Substitutions in a minibinder against a DUF6841 domain-containing protein

The target was a DUF6841 domain-containing protein from Actinomycetospora.

Target sequence: MDTSDVTTWFDAYLDLFVALGRGDRDDVEAILDFYGVPMLLSAPGASGWLHASDQVVGVIRGQVEALRHAGFDRTVVEDAQTVLLNDSCARHEGRFLRLTADATVIADFRASYLIADGPEGPRIAALVVGSQSPAKGAA

Starting binder sequence: DDERKRRREELIRELRRRARKLIKKISGSEDDDEDEDELEELEQFFELFMAFFEYLFSDVSYDDPSDKGREVFEVALEIFKKFLEDEFKR

Backbone model:
């Protein structure tokens, strides 16, 4: 796979997540077309493995339901970068802003996705949120 | 800052206590001796669920020093309760 394949695939994932978060779709289980099982989940304060599909779905349902309560409308992605690690694995990362229709910020975070190509196509093998941002080279 | 960090830590402790009660109540483990490993697994999952949830919603701009952080965590606890109910078919 190349960077164009990865970014096209990730855009499809993001469209699905946005539709779920807006309440335009109710089938959270569809996220398993994009999330691997098992997968590593890491946030400040805790890292661990999600070992079963119901755990992955449960975590994502938590995000979806909170976003619906907050009036979520859209995600804006900034500073997106895709790096091929080998011919079957990529790191995709960026800054994600989750906004209401009025552009109120619900969430503003950095996330890194490890995306691995397997027998059924690409899947997120690890999601790390809250990574320390590299300093932007401006000099 | 330190005050915001302290309030967050207190809220997390409160939510952990409430989650542990929910796990015991919904799983029925309060009556059974079988489930200490299952209880630990569920608590580990809850900690991961909450750390992920807390981070993604702790950067929300608060318009005013209201209980917005508590509201987000109350949603999280309700969703965790629904997860437990689905696992135990309640």
């Amino acid at each position: 796979m190349d960077t164009s394949d990865v970014t096209t695939w990730f855009d499809a994932y993001l469209d699905l997540f946005v539709a779920l978060g807006r309440g335009d779709r109710d089938d959270v289980e569809a996220i398993l077309d994009f999330y691997g099982v098992p997968m590593l989940l890491s946030a400040p304060g805790a890292s661990g493995w999600l070992h079963a599909s119901d755990q992955v779905v449960g975590v994502i349902r938590g995000q979806v339901e909170a976003l619906r309560h907050a009036g979520f409308d859209r995600t804006v992605v900034e500073d997106a970068q895709t790096v091929l690690l080998n011919d079957s694995c990529a790191r995709h990362e960026g800054r994600f802003l989750r906004l209401t229709a009025d552009a109120t910020v619900i969430a503003d975070f950095r996330a890194s996705y490890l995306i691995a190509d397997g027998p059924e196509g690409p899947r997120i093998a690890a999601l790390v949120v809250g990574s320390q941002s590299p300093a932007k080279g401006a000099a | 800052d330190d005050e915001r960090k302290r309030r967050r830590e207190e809220l997390i402790r409160e939510l952990r206590r409430r989650a542990r009660k929910l796990i015991k109540k919904i799983s029925g483990s309060e009556d059974d001796d079988e489930d200490e490993d299952e209880l630990e697994e569920l608590e580990q999952f809850f900690e991961l669920f909450m750390a992920f949830f807390e981070y993604l919603f702790s950067d929300v701009s608060y318009d005013d020093p209201s209980d917005k952080g508590r509201e987000v965590f109350e949603v999280a606890l309700e969703i965790f309760k629904k997860f437990l109910e689905d696992e135990f078919k309640r």

All structures and effects described here were predicted by computer, and none was measured experimentally.

1. The binder substitution L56T was predicted to help binding. In the binder's second helix, L56 had packed against target Q63, F109 and V129. Threonine stayed against F109 and V129 and added a hydrogen bond to Q63, so a small polar side chain probably suited this border between an amide and hydrophobic groups. Binder A51 and F52 lost contact with target A46 and A43, respectively. The variant became the incumbent, the design on which the next step was built.

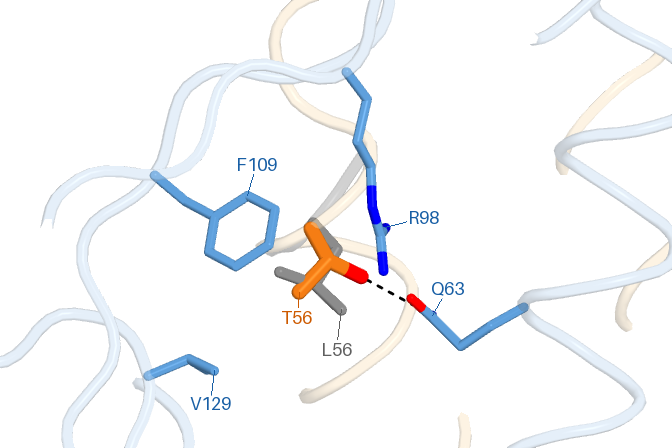
L56T with target Q63, R98, F109 and V129; in the close-ups, old side chains are gray, new ones orange and target residues blue. Dashes in these pictures mark polar contacts in a single prediction; some don't hold up in repeat predictions, and the text doesn't count them.

2. The modelled effect of A51S with Y55K, both in the second helix, was favorable. Serine, like alanine, only grazed target A43, P44 and A46, and now also G45. Lysine kept tyrosine's packing against target P44, F109, V129 and G130, presumably through its long aliphatic stem. Binder F53 lost contact with target G62. These small differences did not explain the gain or show which substitution produced it. Both were carried forward.

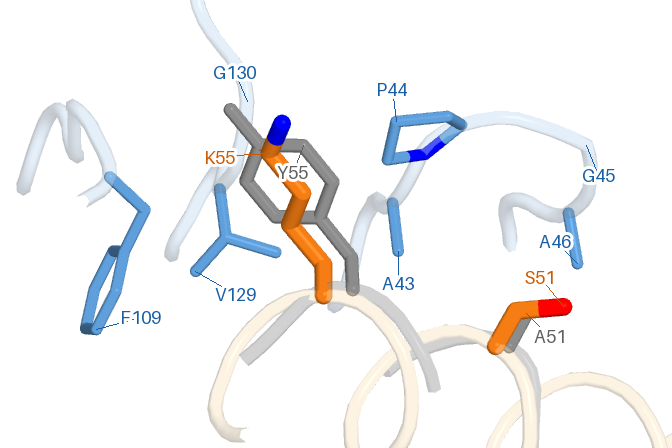
Y55K and A51S with target A43, P44, G45, A46, F109, V129 and G130.

3. Predicted binding strength for D59P was far lower than for the incumbent. D59, in the loop after the second helix, had lain along target V105, I106 and A107, pairing backbone to backbone with I106 and hydrogen-bonding to the D108 backbone. Proline kept only the packing on I106, and binder V60 also lost its backbone bond to that residue. With no amide hydrogen and a constrained ring, proline probably disrupted the pairing with this target strand. It was discarded.

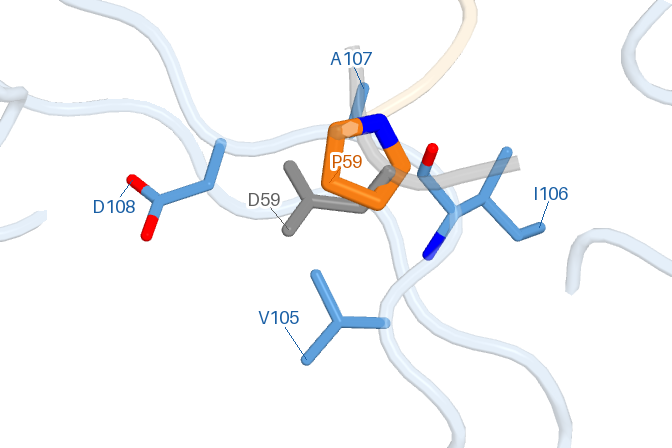
D59P with target V105, I106, A107 and D108.

4. With V72A and E85R in the third helix, computed affinity was far below the incumbent's. V72 had packed against target A70, whereas alanine merely brushed A66 and H69. Position 85 made no stable contact with either side chain. Binder K55, T56 and D59 also lost some packing. Shortening V72 was the more visible cause, though an indirect effect of E85R could not be excluded. Neither was kept.

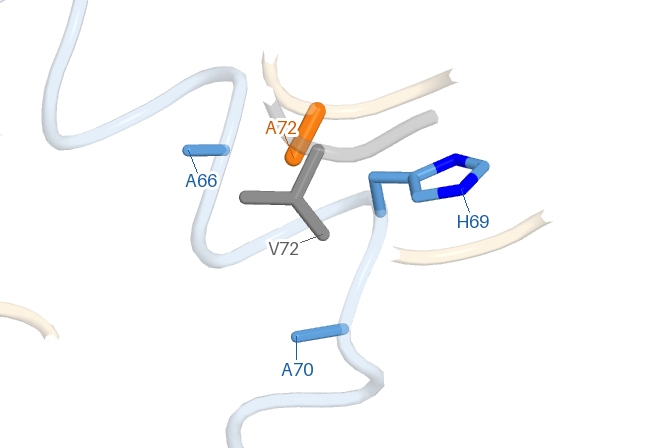
V72A with target A66, H69 and A70.

5. The predicted outcome of S51A with F52M was a large loss of binding. Position 51 remained marginal. F52 had covered target L41, V59, Q63, L127 and V129, and methionine no longer reached L41 or V59. Neighboring binder L48 lost target L41 too. A flexible chain probably filled this hydrophobic patch less well than a broad ring, although F52M was not tried alone. The pair was dropped.

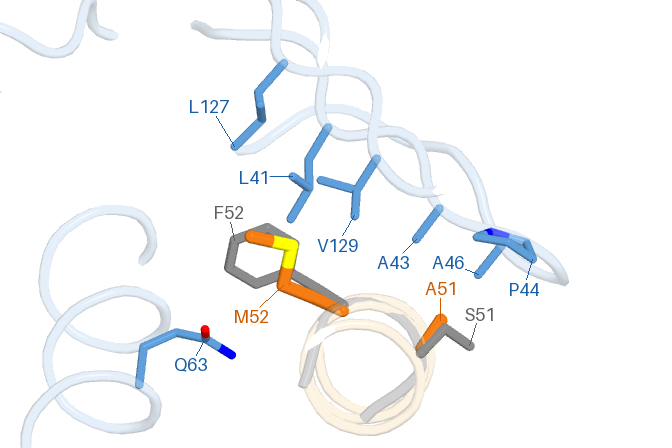
F52M and S51A with target L41, A43, P44, A46, Q63, L127 and V129.

6. F53R with F57I was predicted to hurt binding severely. F53, in the second helix, had rested on target A66, and F57, in the loop, on Q63, A66, L67 and I106. The variant had no reliable placement on the target, so its contacts could not be read. Putting a charge and a smaller, branched side chain on this mostly nonpolar surface plausibly undermined the packing. The incumbent stayed.

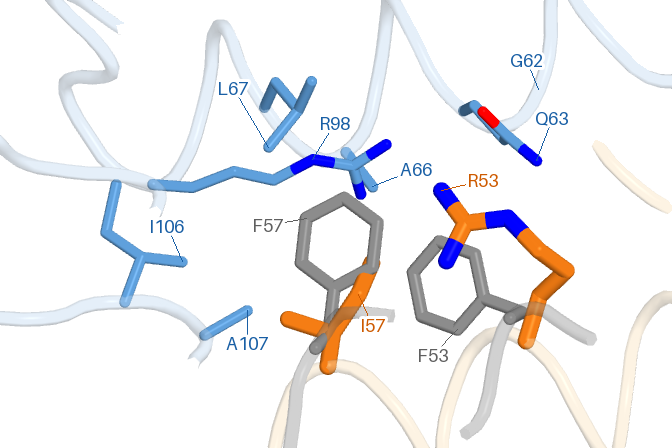
F57I and F53R with target G62, Q63, A66, L67, R98, I106 and A107.

7. The computed effect of F53L with F83Y was detrimental. Leucine packed against target Q63 instead of A66, while Y83, in the third helix, retained phenylalanine's contacts with target D54 and Q55. New contacts formed elsewhere, but binder K55 came away from target F109, V129 and G130. This suggested a shift of the second helix, more readily attributed to F53L. Both substitutions were discarded.

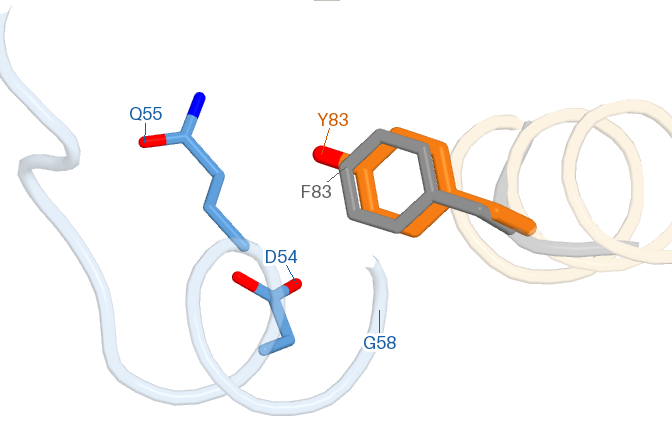
F83Y with target D54, Q55 and G58.

8. Modelled binding strength for S58A fell far below the incumbent's. The loop serine had hydrogen-bonded to the backbone of target D108, and alanine made no lasting contact. Binder K55 also lost target F109 and G130, and binder T56 lost V129. The hydroxyl apparently helped anchor both the loop and the adjoining helix end. Serine was retained.

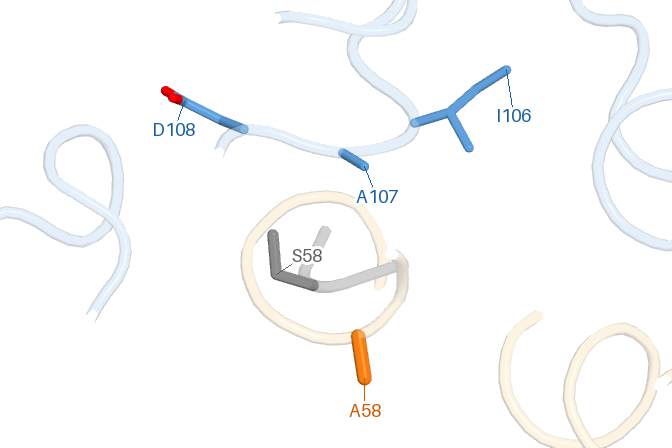
S58A with target I106, A107 and D108.

9. The F53Q variant's expected affinity was much lower than the incumbent's. Glutamine exchanged packing on target A66 for hydrogen bonds to Q63 and the G62 backbone. Binder K55 moved onto target A43 and off F109, V129 and G130, much the same loss as in step 7. The new polar bonds apparently could not replace the ring's role in seating the helix. F53 was retained.

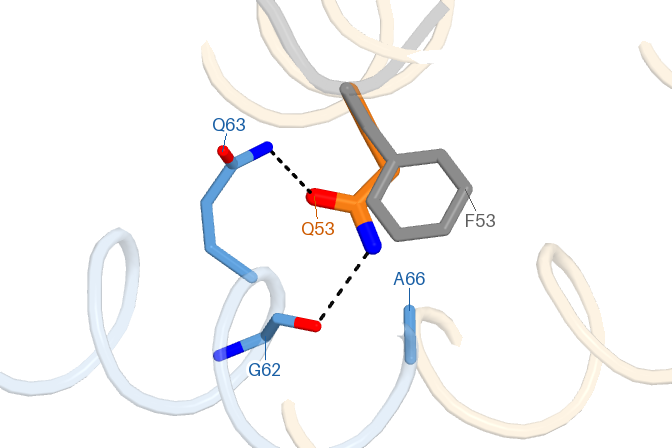
F53Q with target G62, Q63 and A66.

10. The modelled outcome of F57L with E71D was a steep loss of binding. Besides removing the F57 ring from target Q63, A66, L67 and I106, the pair shortened a third-helix glutamate that had packed against and hydrogen-bonded to target H69. No dependable binding arrangement emerged, leaving each substitution's share unclear. Neither was kept.

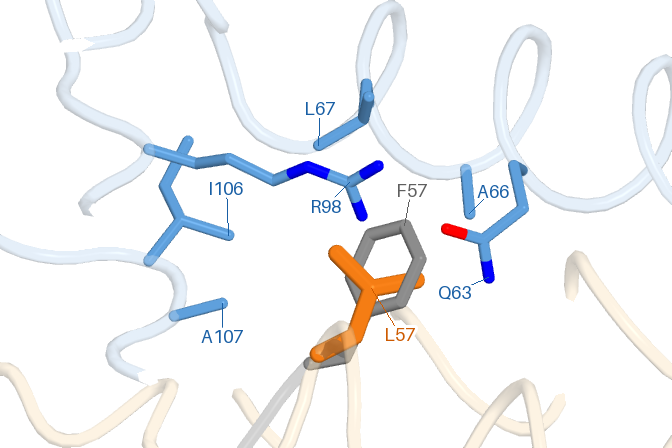
F57L with target Q63, A66, L67, R98, I106 and A107.

11. F57L with F83D was predicted to weaken binding greatly. The model could not place this binder with confidence. Aspartate replaced a ring that had lain against target D54 and Q55, so repulsion from D54 may have compounded the loss of the F57 ring. The pair was rejected.

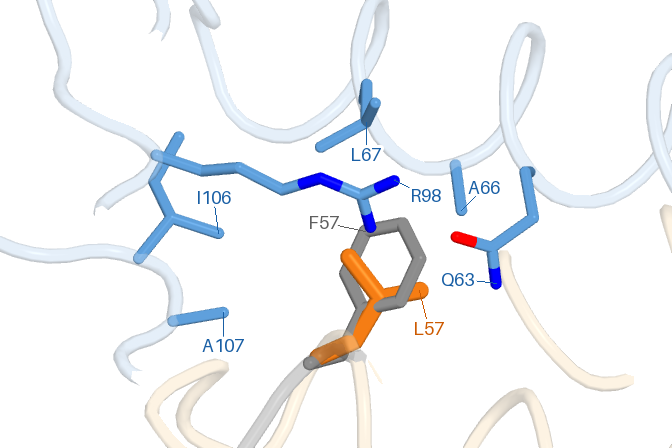
F57L with target Q63, A66, L67, R98, I106 and A107.

12. The predicted effect of F57L alone was strongly detrimental. Leucine kept target Q63 and L67 but lost A66 and I106, and binder K55 and D59 also lost packing. The phenyl ring seemed necessary to span the target's helix and the neighboring I106 strand. F57L was thus harmful without its partners from steps 10 and 11, and was discarded.

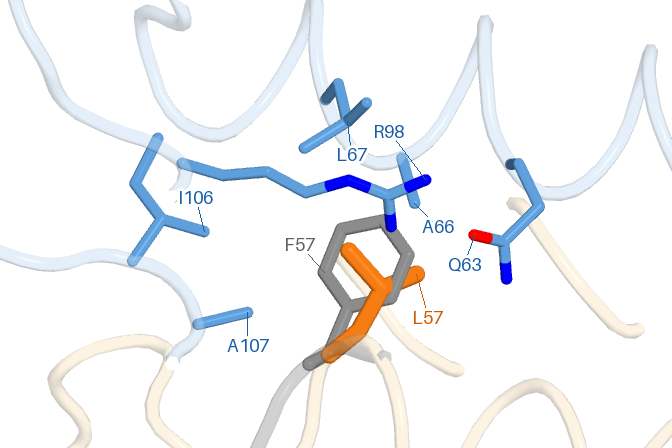
F57L with target Q63, A66, L67, R98, I106 and A107.

13. Computed binding strength for F53N with V60Y was far lower than for the incumbent. F53 had covered target A66, and V60, in the loop, had paired with the backbone of target I106. The variant's position was too uncertain to assign contacts. The result matched the earlier losses on replacing F53, leaving the effect of the bulkier Y60 unresolved. Neither was carried forward.

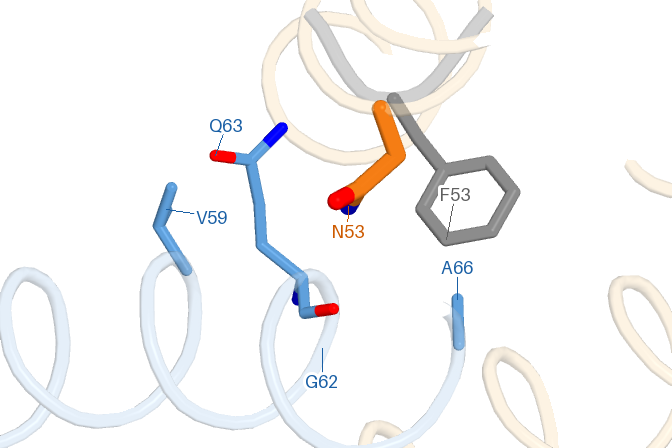
F53N with target V59, G62, Q63 and A66.

14. With F45I and V75M, predicted affinity dropped far below the incumbent's. In the second helix, F45 had packed against target L50, Q55 and V59; in the third, V75 had packed against E65, A66 and H69. No trustworthy complex resulted. Isoleucine may have underfilled the first site, or methionine crowded the second. The incumbent stayed.

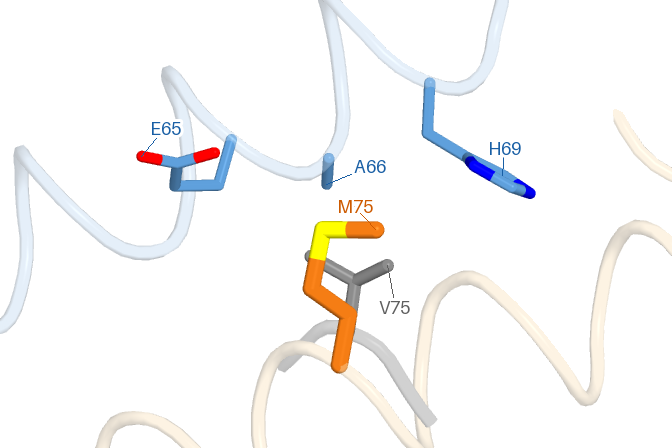
V75M with target E65, A66 and H69.

15. The computed outcome of F52L with F57L was a large loss of binding. The pair removed the rings over the target's L41/L127/V129 patch and its L67/I106 patch, and no well-defined binding mode remained. Since F57L was already damaging alone, little could be concluded about F52L. Both were dropped.

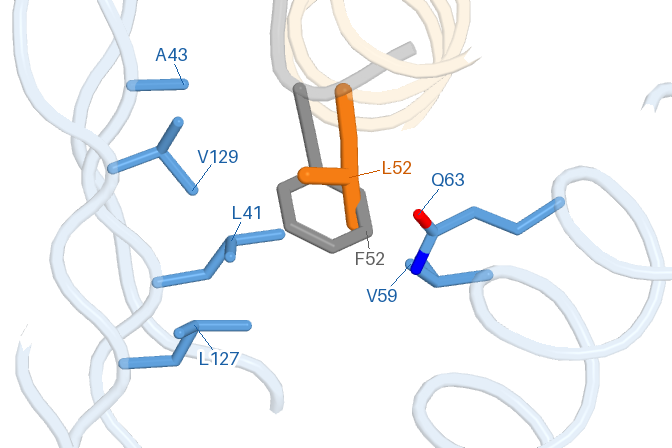
F52L with target L41, A43, V59, Q63, L127 and V129.

16. F45Y with F49Y, both in the second helix, was predicted to help binding. Y45 preserved the packing against target L50, Q55 and V59 and added hydrogen bonds to the backbone of Q55 and V59. Y49 lay against target V59 and G62 as phenylalanine had, while binder T56 lost target V129. Gaining polar bonds without giving up a ring made Y45 the likelier contributor, though it was not isolated. This variant became the incumbent.

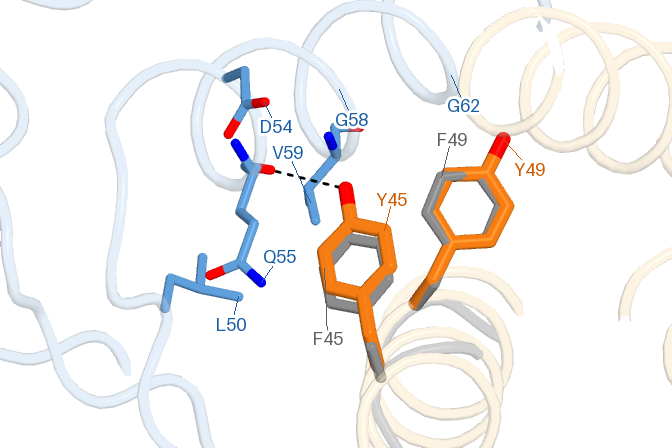
F45Y and F49Y with target L50, D54, Q55, G58, V59 and G62.

17. The modelled effect of S58A with D59P was detrimental. Alanine had no stable contact, and proline only packed against target D108, so their hydrogen bonds to the backbone of target I106 and D108 disappeared. Binder T56 regained target V129, but binder K55 lost F109 and V72 lost A70. As in steps 3 and 8, the loop seemed to need its hydrogen bonds. The pair was discarded.

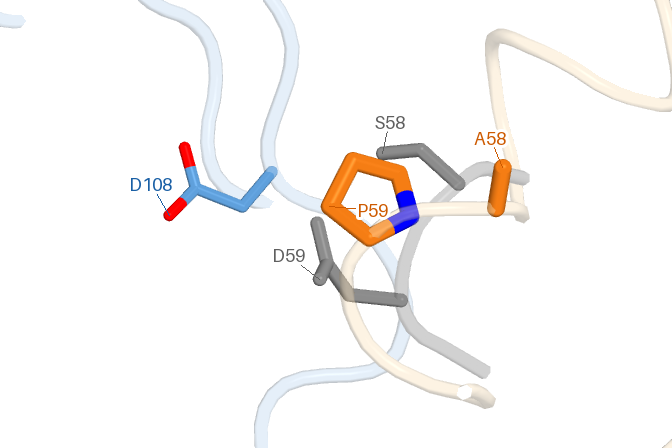
D59P and S58A with target D108, the old binder superimposed on the new pose.

The best design came from step 16 and carried F45Y, F49Y, A51S, Y55K and L56T. It had a confidently modelled interface and was predicted to bind far better than the start.

Final binder sequence: DDERKRRREELIRELRRRARKLIKKISGSEDDDEDEDELEELEQYFELYMSFFEKTFSDVSYDDPSDKGREVFEVALEIFKKFLEDEFKR

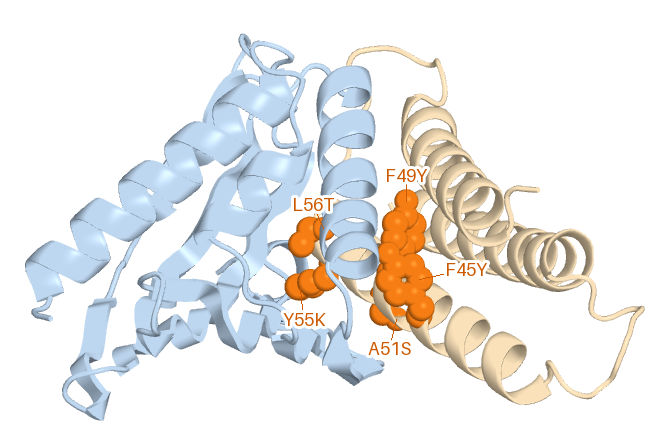
The final complex, with the target pale blue, the binder pale orange and side chains that differ from the start as orange spheres.

Against this target, the predictions favored an aromatic core: binder F52 over target L41, V59, L127 and V129, F53 on A66, and F57 bridging L67 and I106. The evidence was most direct for F53 and F57. Tyrosines suited binder positions 45 and 49 beside target V59, and a small hydroxyl side chain suited position 56 beside Q63. Lysine served at binder position 55, and its contact with target F109 vanished in every weaker variant whose contacts could be read.

The predictions also favored keeping binder S58, D59 and V60 hydrogen-bonded to the target backbone at I106 and D108. In the third helix, E71, V72, V75, I79 and F83 followed the target's helix from A70 back to D54, though their individual importance was unresolved. The changes to avoid were smaller or polar replacements for the core rings, proline at 59 and loss of the hydroxyl at 58. Polar groups appeared to help where they preserved the existing packing.